The target was a DUF952 domain-containing protein from Devosia.

Target sequence: MVYKIVSPGVWRLAQSSTAVPPMPVDQADGFIHLSTARQLNETLALHFAGRSEVVLLAVITSQIAGDLKWETSRGGDLFPHLYGVLPSQAIAWHQQIAVAVDGTCALPERVR

Starting antibody Fv, with heavy (HC) and light (LC) chains each numbered sequentially: VH: QVQLQQSGPELEKPGASVKISCKASGYTSTNYFTNWVKQSHGKSLEWIGLIHHGNGKTSYNQKFRGKATLTVDKSSSTAYMDLLSLTSEDSAVYFCARNDRFDYYLEYWGSGTPVTVSS VL: DIELTQSPAIMSASPGEKVTMTCSASSSNVLIHWYQQKSGTSPKRWIYDAINLASGVPGRFSGSGSGNSYSLTISSVEAEDDATYYCQQYLIDRMTFGSGTKVEIK

Structure prediction before any mutation:
């Protein structure tokens, strides 16, 4: 599993579409930003602090493998970048979560 | 509170260039996009392009490629737009506006910079 | 590019009237936002993700719609609502705006 964080509006569109629309940063960078389970807490703290309404998407890695690249980013670590469409069918589950103003977030137990 | 302060009105001749600025204050992150929007008098809003304040990456409306150049100065939290080879069609009010990496709407807007190109 | 068609271009209303304006998108794959702009000022965020009021927006405003068709409604207009309202999308390719609906309050 890799994970995508989207706005509620983007998730609403994804449910009636064949693809999960990119976020503004994805369009600007030219690839869809994803995270591993281990990378999620830092990503949420750095970029999503204080947001009460984000949607966490669990993405089935095998369904995007052909366009998935692992590239160096924050802190020199490898991050999954998707150079292509994120199919709505690749979403195993979704959950709305809140990120505290200090950046802390209670992730679902199924995040591995 | 975030505020976007734009440079003052410009009066230029055809063929000249102009550089207008948009300085942000009250914001602690560089992970946002500064957008530039043209509004001709009595006309709708036209998106010119955006620049990511943290890494300087740009995206342009094809109509404005070669007309507009977007830059940032991270040390001063200031975004710039250069308009080249001015014509009377470039006479407009130019707004800067910003969204962060997560939001598809423009949350904060500058007051606008009028540019007049006289014949 | 995604085109946004707003209708009507101009409308008049008396205080207390209900007004509705529309924004039609050339694609159903959009998120629609609305801005209010008063004469001589910059636009202000008004409604985001079609239905959510921005902070400070009076409760008489509402947004609705899905797919290709979206609306902004003012349940009972007031003099301060005299403005131009723009719809906007920024989802797939590049940001686009509608041509605006000017609301004139008598």
């Amino acid at each position: 599993m890799v994970y995508k964080i989207v706005s509620p509006g983007v998730w609403r569109l994804a449910q009636s579409s064949t693809a999960v629309p990119p976020m503004p940063v994805d369009q600007a960078d030219g690839f869809i930003h994803l995270s591993t389970a281990r990378q999620l807490n830092e990503t949420l703290a750095l970029h999503f602090a204080g947001r009460s309404e984000v949607v966490l998407l669990a993405v089935i890695t095998s369904q995007i493998a052909g366009d998935l690249k692992w590239e160096t980013s924050r802190g020199g670590d490898l991050f999954p970048h998707l150079y292509g469409v994120l199919p709505s069918q690749a979403i195993a589950w979704h959950q709305q979560i809140a990120v505290a103003v200090d950046g802390t977030c209670a992730l679902p137990e199924r995040v591995r | 509170q975030v505020q976007l302060q734009q440079s003052g009105p410009e009066l230029e001749k055809p063929g000249a260039s102009v550089k207008i600025s948009c300085k942000a204050s009250g914001y602690t992150s560089t992970n946002y996009f500064t957008n530039w929007v043209k509004q001709s008098h009595g006309k709708s809003l036209e998106w010119i392009g955006l620049i990511h304040h943290g890494n300087g990456k740009t995206s342009y409306n094809q109509k404005f490629r070669g007309k507009a150049t977007l830059t940032v100065d991270k040390s001063s939290s200031t975004a710039y737009m250069d308009l080249l080879s001015l014509t009377s069609e470039d006479s407009a009010v130019y707004f800067c506006a910003r969204n962060d990496r997560f939001d598809y709407y423009l949350e904060y807007w500058g007051s606008g910079t009028p540019v007049t190109v006289s014949s | 590019d995604i085109e946004l068609t707003q209708s009507p271009a101009i409308m008049s209303a008396s205080p207390g009237e209900k007004v509705t304006m529309t924004c039609s998108a050339s694609s159903s794959n959009v998120l629609i936002h609305w801005y209010q702009q008063k004469s001589g000022t910059s636009p202000k965020r008004w409604i985001y993700d079609a239905i959510n009021l921005a902070s400070g927006v009076p409760g008489r405003f509402s947004g609705s719609g899905s797919g290709n068709s979206y609306s902004l409604t003012i349940s009972s207009v007031e003099a301060e609502d005299d403005a131009t309202y723009y719809c906007q999308q920024y989802l797939i390719d590049r940001m686009t705006f509608g041509s605006g609906t000017k609301v004139e309050i008598k």

All structures and binding effects described here were computed, not measured.

The first step, HC arginine 101 to glutamate with LC leucine 31 to proline, amounted to a predicted downgrade to binding. In CDR-H3, HC Glu101 still lay against target Val25 but lost the arginine's backbone hydrogen bond there and its contacts with target His47. In CDR-L1, LC Leu31 had covered target Gly9, Val10 and Leu13, whereas proline reached only Leu13. HC Asp103 and Tyr104 also lost contacts. Neither swap could be blamed alone, and the starting design remained the reference, the best design so far.

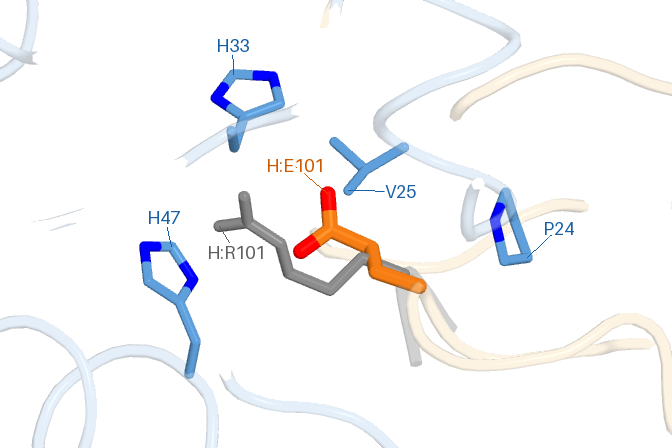
HC arginine 101 to glutamate, with the old side chain gray, the new one orange and target Pro24, Val25, His33 and His47 blue. Each close-up shows one of several predicted models, with close polar atoms joined by dashes; a bond that most other predictions lack is treated as absent in the text.

With HC aspartate 103 to glycine and LC aspartate 49 to phenylalanine, the binder was predicted to be far looser than the reference. HC Asp103 had formed a salt bridge with target Arg51, and LC Asp49, in CDR-L2, a backbone hydrogen bond to target Arg12. The variant could not be placed reliably on the target, so its contacts offered no explanation.

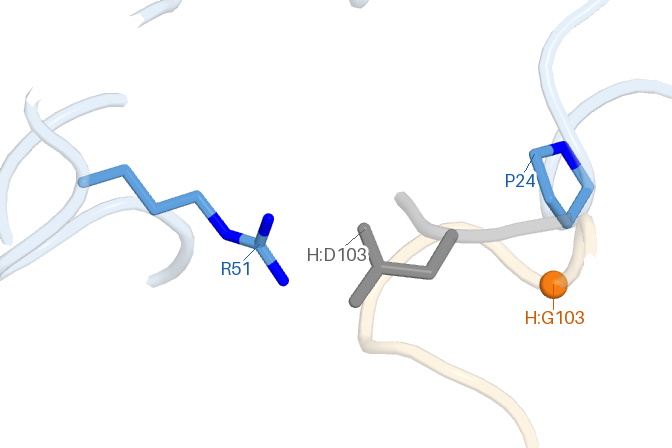
HC aspartate 103 to glycine, overlaid on the earlier pose, with target Pro24 and Arg51.

The next step examined LC leucine 91 to asparagine, which diminished predicted binding. This CDR-L3 leucine had rested on target Leu13 and Pro21 and made a backbone hydrogen bond to Gln27. Asparagine held no stable contact, suggesting that the patch preferred a nonpolar partner. New contacts from LC Asn29 and Asp49 came with losses at HC Tyr104.

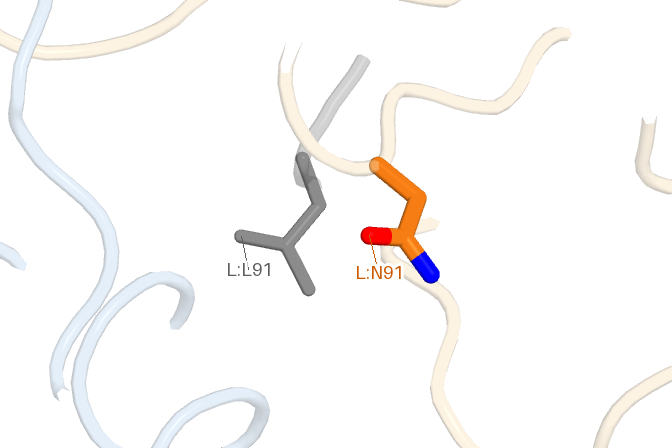
LC leucine 91 to asparagine, with the old binder overlaid on the new pose.

Pairing HC aspartate 103 to leucine with LC aspartate 93 to glutamate was neutral for computed binding, and the pair was not kept. HC Leu103 replaced the salt bridge to target Arg51 with packing against the same residue, which may have compensated. Either acid at LC position 93 only grazed target Gln27.

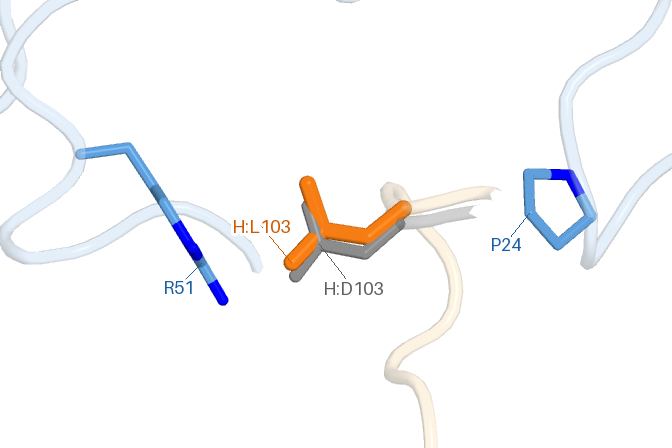
HC aspartate 103 to leucine, with target Pro24 and Arg51.

Swapping HC tyrosine 104 to arginine left modelled binding looser than in the reference. The CDR-H3 tyrosine had lain across target Val10, Pro22, Met23 and Pro24, hydrogen bonding to Gln27 and to the backbone of Pro22 and Met23. Arginine retained only the Pro22 bond and the Pro24 contact, and LC Leu91 lost its bond to target Gln27. A flat ring probably suited this largely nonpolar surface better than a flexible, charged chain.

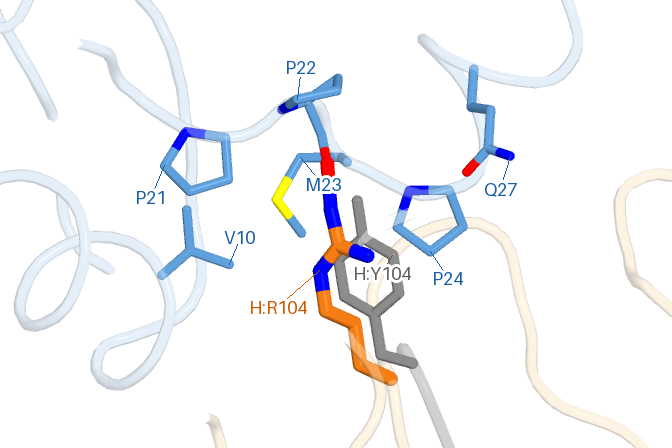
HC tyrosine 104 to arginine, with target Val10, Pro21 to Pro24 and Gln27.

When HC histidine 52 to tyrosine was examined, predicted binding was enhanced. The CDR-H2 histidine had made no lasting contact, while tyrosine reached Val25 and Ala28 on a target helix, presumably because its larger ring could cover their small hydrophobic side chains. LC Ile92 also gained contact with target Pro22. This design became the reference.

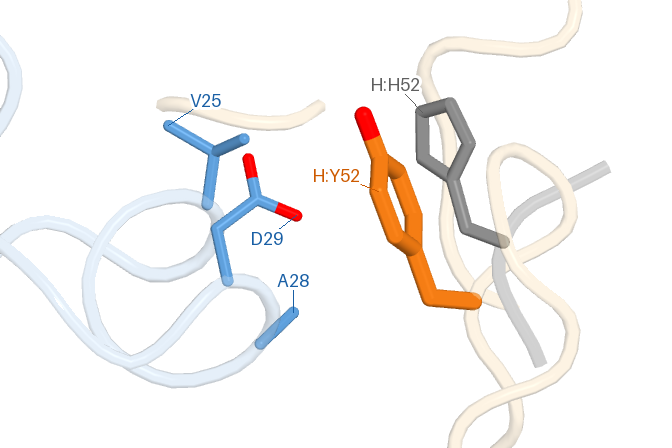
HC histidine 52 to tyrosine, with target Val25, Ala28 and Asp29.

HC aspartate 100 to valine registered as a downgrade to computed binding. The aspartate, in CDR-H3, had formed a salt bridge with target Arg51, whereas valine only brushed Arg51 and Pro24. The likely cost was a charge pair lost without substantial packing in return.

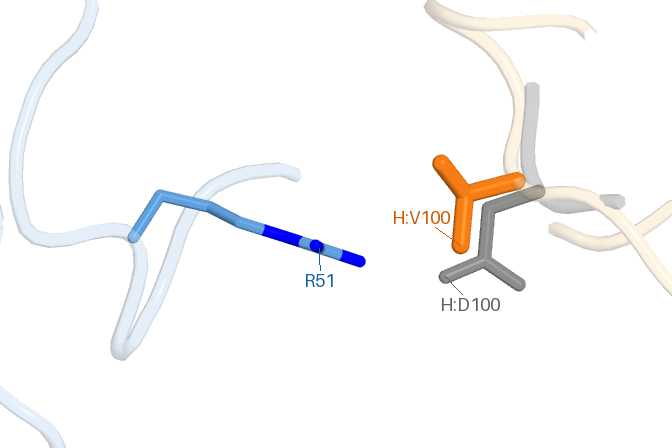
HC aspartate 100 to valine, with target Arg51.

With LC isoleucine 92 to glutamate and LC aspartate 93 to leucine, the binder was predicted to be tighter than the reference. LC Ile92 had packed against target Pro22 and Gln27, and glutamate kept only a marginal contact with Gln27. LC position 93 exchanged a backbone hydrogen bond to target Gln27 for packing against Pro24, Gln27 and Ala28. The added nonpolar contact was a plausible cause, although neither swap was tested alone. Both were carried forward.

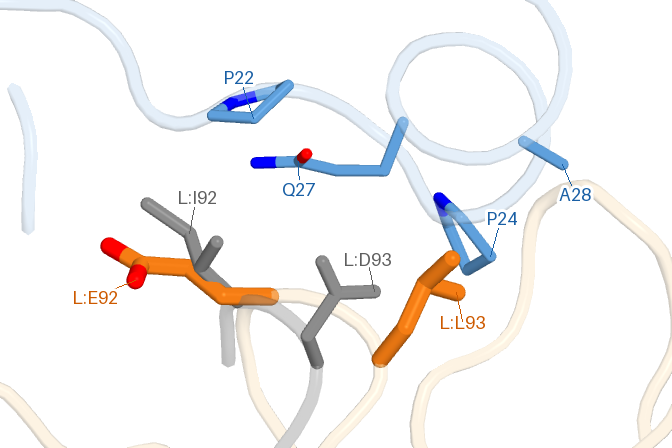
LC isoleucine 92 to glutamate and LC aspartate 93 to leucine, with target Pro22, Pro24, Gln27 and Ala28.

The following step examined HC asparagine 31 to aspartate in CDR-H1. Predicted binding was essentially unaffected, and the reference stood. The asparagine's initial hydrogen bond to target His47 had already lapsed, and aspartate only skimmed Val25 and His47. HC Phe102 traded contacts with target Val25 and His47 for Val6 and Arg51.

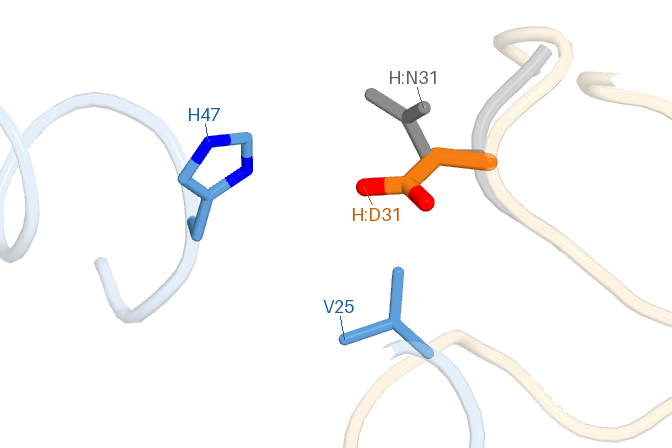
HC asparagine 31 to aspartate, with target Val25 and His47.

HC arginine 101 to lysine was a neutral swap for modelled binding and was not adopted. Lysine, also long and positively charged, preserved the backbone hydrogen bond with target Val25 and the packing against Val25 and His47. It also hydrogen bonded to His47, with no evident benefit.

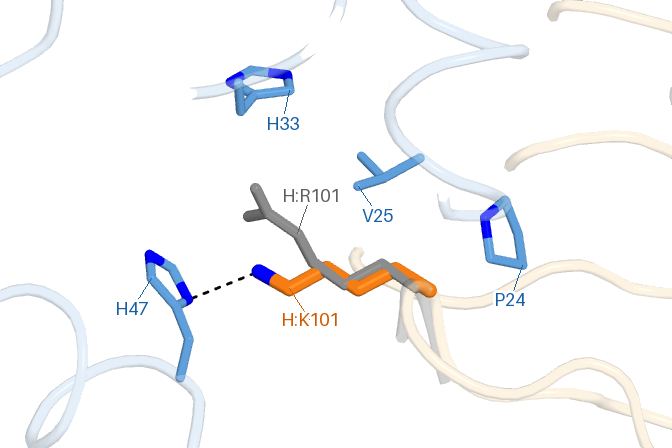
HC arginine 101 to lysine, with target Pro24, Val25, His33 and His47.

After LC leucine 91 to isoleucine, expected binding was on par with the reference, which was retained. By this stage the leucine made only glancing contact with target Leu13. Its equally nonpolar isomer sat just as lightly against Leu13 and Pro21.

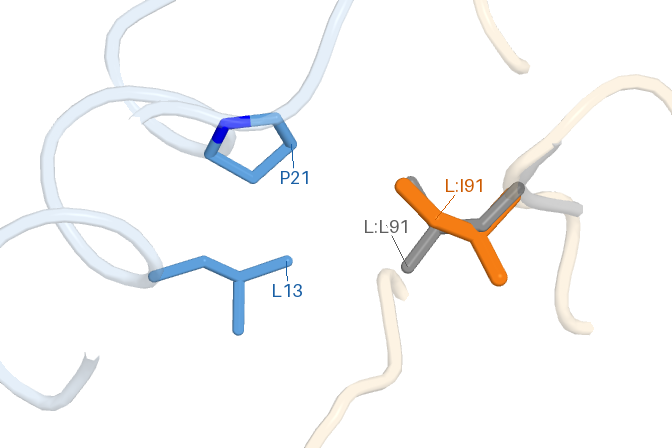
LC leucine 91 to isoleucine, with target Leu13 and Pro21.

HC tyrosine 52 to glycine was examined next, and it greatly diminished predicted binding. Without a side chain, the position lost its hold on target Val25 and Ala28. This supported a role for the ring, although glycine may also have made the loop more flexible.

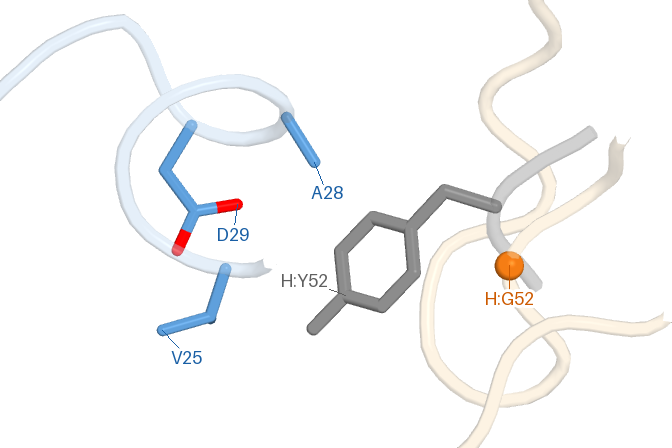
HC tyrosine 52 to glycine, with target Val25, Ala28 and Asp29.

HC asparagine 99 to glutamine amounted to a predicted upgrade to binding and gave the new reference. Both amides at this CDR-H3 position scarcely reached target Pro24, so direct contact did not explain the gain. Elsewhere, LC Tyr90 gained packing against target Pro24 and a hydrogen bond to Gln27, and LC Leu31 gained contact with target Val10, while LC Leu93 lost target Pro24 and Ala28. The longer side chain may have acted indirectly, by adjusting how the light chain sat.

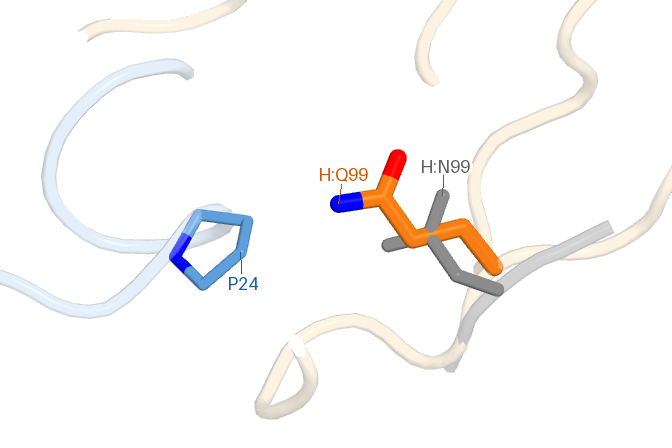
HC asparagine 99 to glutamine, with target Pro24.

With LC valine 30 to isoleucine, computed binding was level with the reference, and valine stayed. Both side chains lay at the fringe of target Leu13, and the extra carbon in CDR-L1 found nothing more to cover.

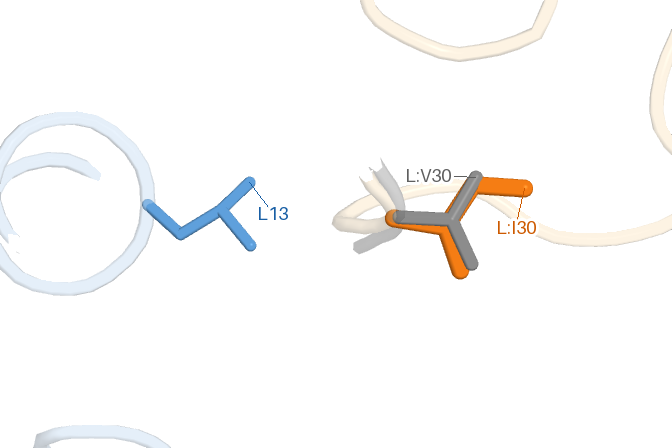
LC valine 30 to isoleucine, with target Leu13.

A further step examined HC arginine 101 to serine, which left predicted binding about the same and was not kept. Serine lost the contacts with target His47 but still packed against Val25 and shared a backbone hydrogen bond with it. The main chain therefore seemed to matter more here than side-chain length or charge.

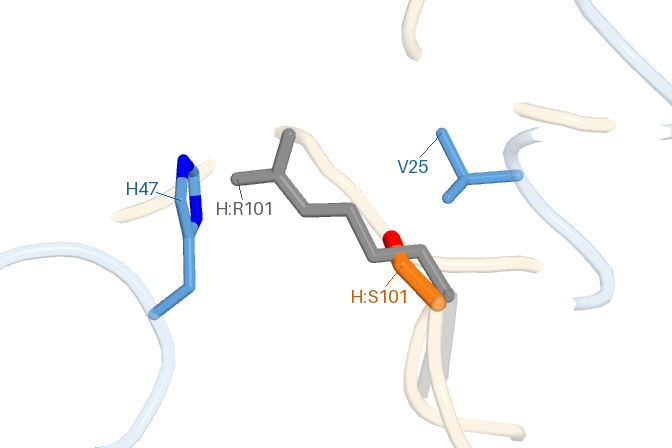
HC arginine 101 to serine, with target Val25 and His47.

HC arginine 101 to glutamate, combined with LC valine 30 to isoleucine, was neutral for modelled binding, and neither swap was retained. HC Glu101 kept the backbone bond and packing with target Val25 and a hydrogen bond to His47, while LC Ile30 only grazed target Leu13. This tolerance of glutamate pointed toward LC Pro31 as the problem in the first step, though the surrounding design had since changed.

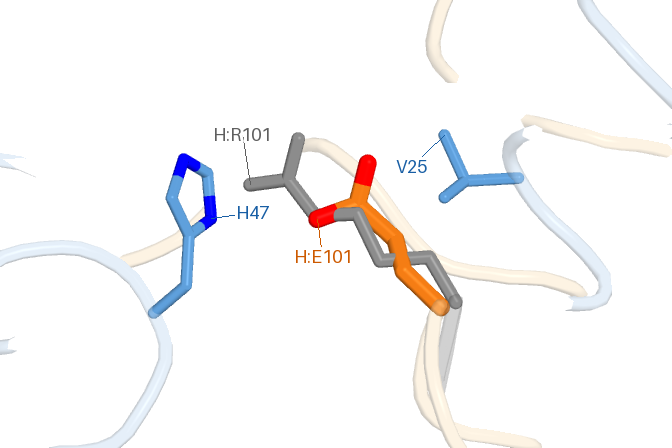
HC arginine 101 to glutamate, with target Val25 and His47.

Swapping LC asparagine 29 to alanine gave a binder predicted to be on par with the reference, which again stood. Either residue at this CDR-L1 position hardly met target Leu13. LC Asp49 lost its contact with target Gly9 at no apparent cost.

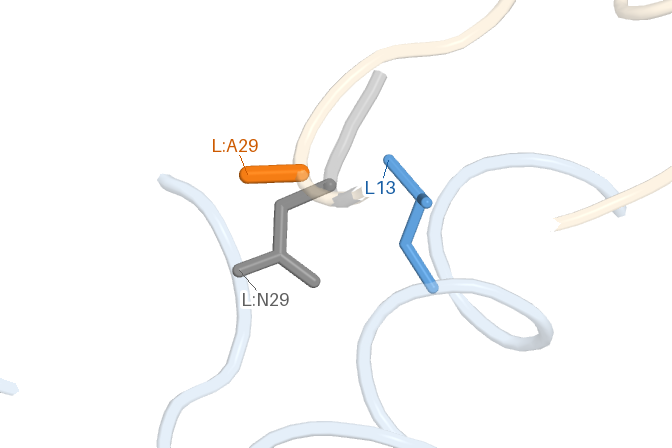
LC asparagine 29 to alanine, with target Leu13.

When HC tyrosine 52 to phenylalanine was examined, computed binding was essentially unaffected, and tyrosine was kept. Phenylalanine covered target Val25 and Ala28 as tyrosine had, implying that the ring supplied the benefit and the hydroxyl was dispensable.

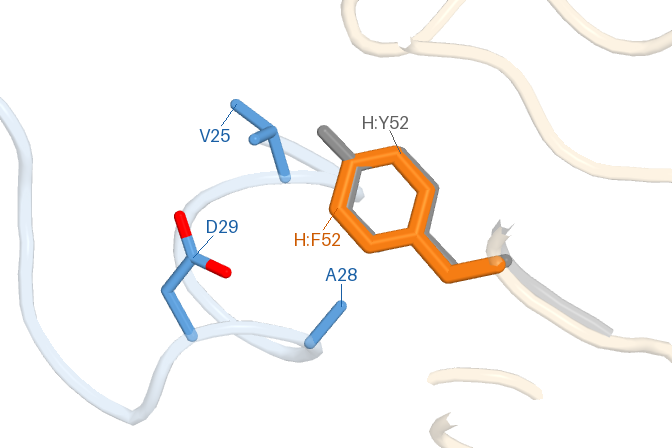
HC tyrosine 52 to phenylalanine, with target Val25, Ala28 and Asp29.

The best design overall combined HC histidine 52 to tyrosine, HC asparagine 99 to glutamine, LC isoleucine 92 to glutamate and LC aspartate 93 to leucine. It was predicted to bind far better than the starting design, and its interface was modelled with confidence.

Final sequence: VH: QVQLQQSGPELEKPGASVKISCKASGYTSTNYFTNWVKQSHGKSLEWIGLIYHGNGKTSYNQKFRGKATLTVDKSSSTAYMDLLSLTSEDSAVYFCARQDRFDYYLEYWGSGTPVTVSS VL: DIELTQSPAIMSASPGEKVTMTCSASSSNVLIHWYQQKSGTSPKRWIYDAINLASGVPGRFSGSGSGNSYSLTISSVEAEDDATYYCQQYLELRMTFGSGTKVEIK

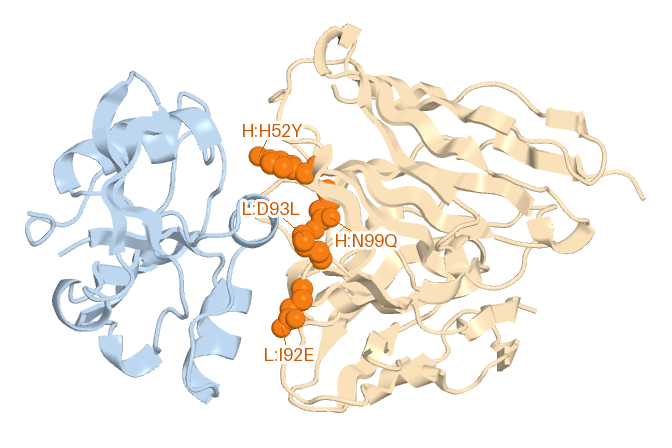
The final complex, with the target pale blue, the binder pale orange and side chains that differ from the start as orange spheres.

Taken together, the predictions favored aromatic rings on the target's nonpolar surfaces: tyrosine or phenylalanine at HC position 52 against target Val25 and Ala28, and HC Tyr104 against target Val10, Met23 and Pro24. HC Phe33 and Phe102 also packed at the interface but were never varied. Target Arg51 was better served by aspartate than valine at HC position 100, whereas HC position 103 accepted leucine in a paired swap. HC position 101 tolerated varied side chains wherever its backbone bond to target Val25 survived. The predictions also favored HC Gln99, the pairing of LC Glu92 with Leu93, leucine or isoleucine at LC position 91 and, less certainly, LC Leu31 against target Gly9, Val10 and Leu13. They argued against glycine at HC position 52, arginine at HC position 104, asparagine at LC position 91, the combination of HC Gly103 with LC Phe49, and probably proline at LC position 31.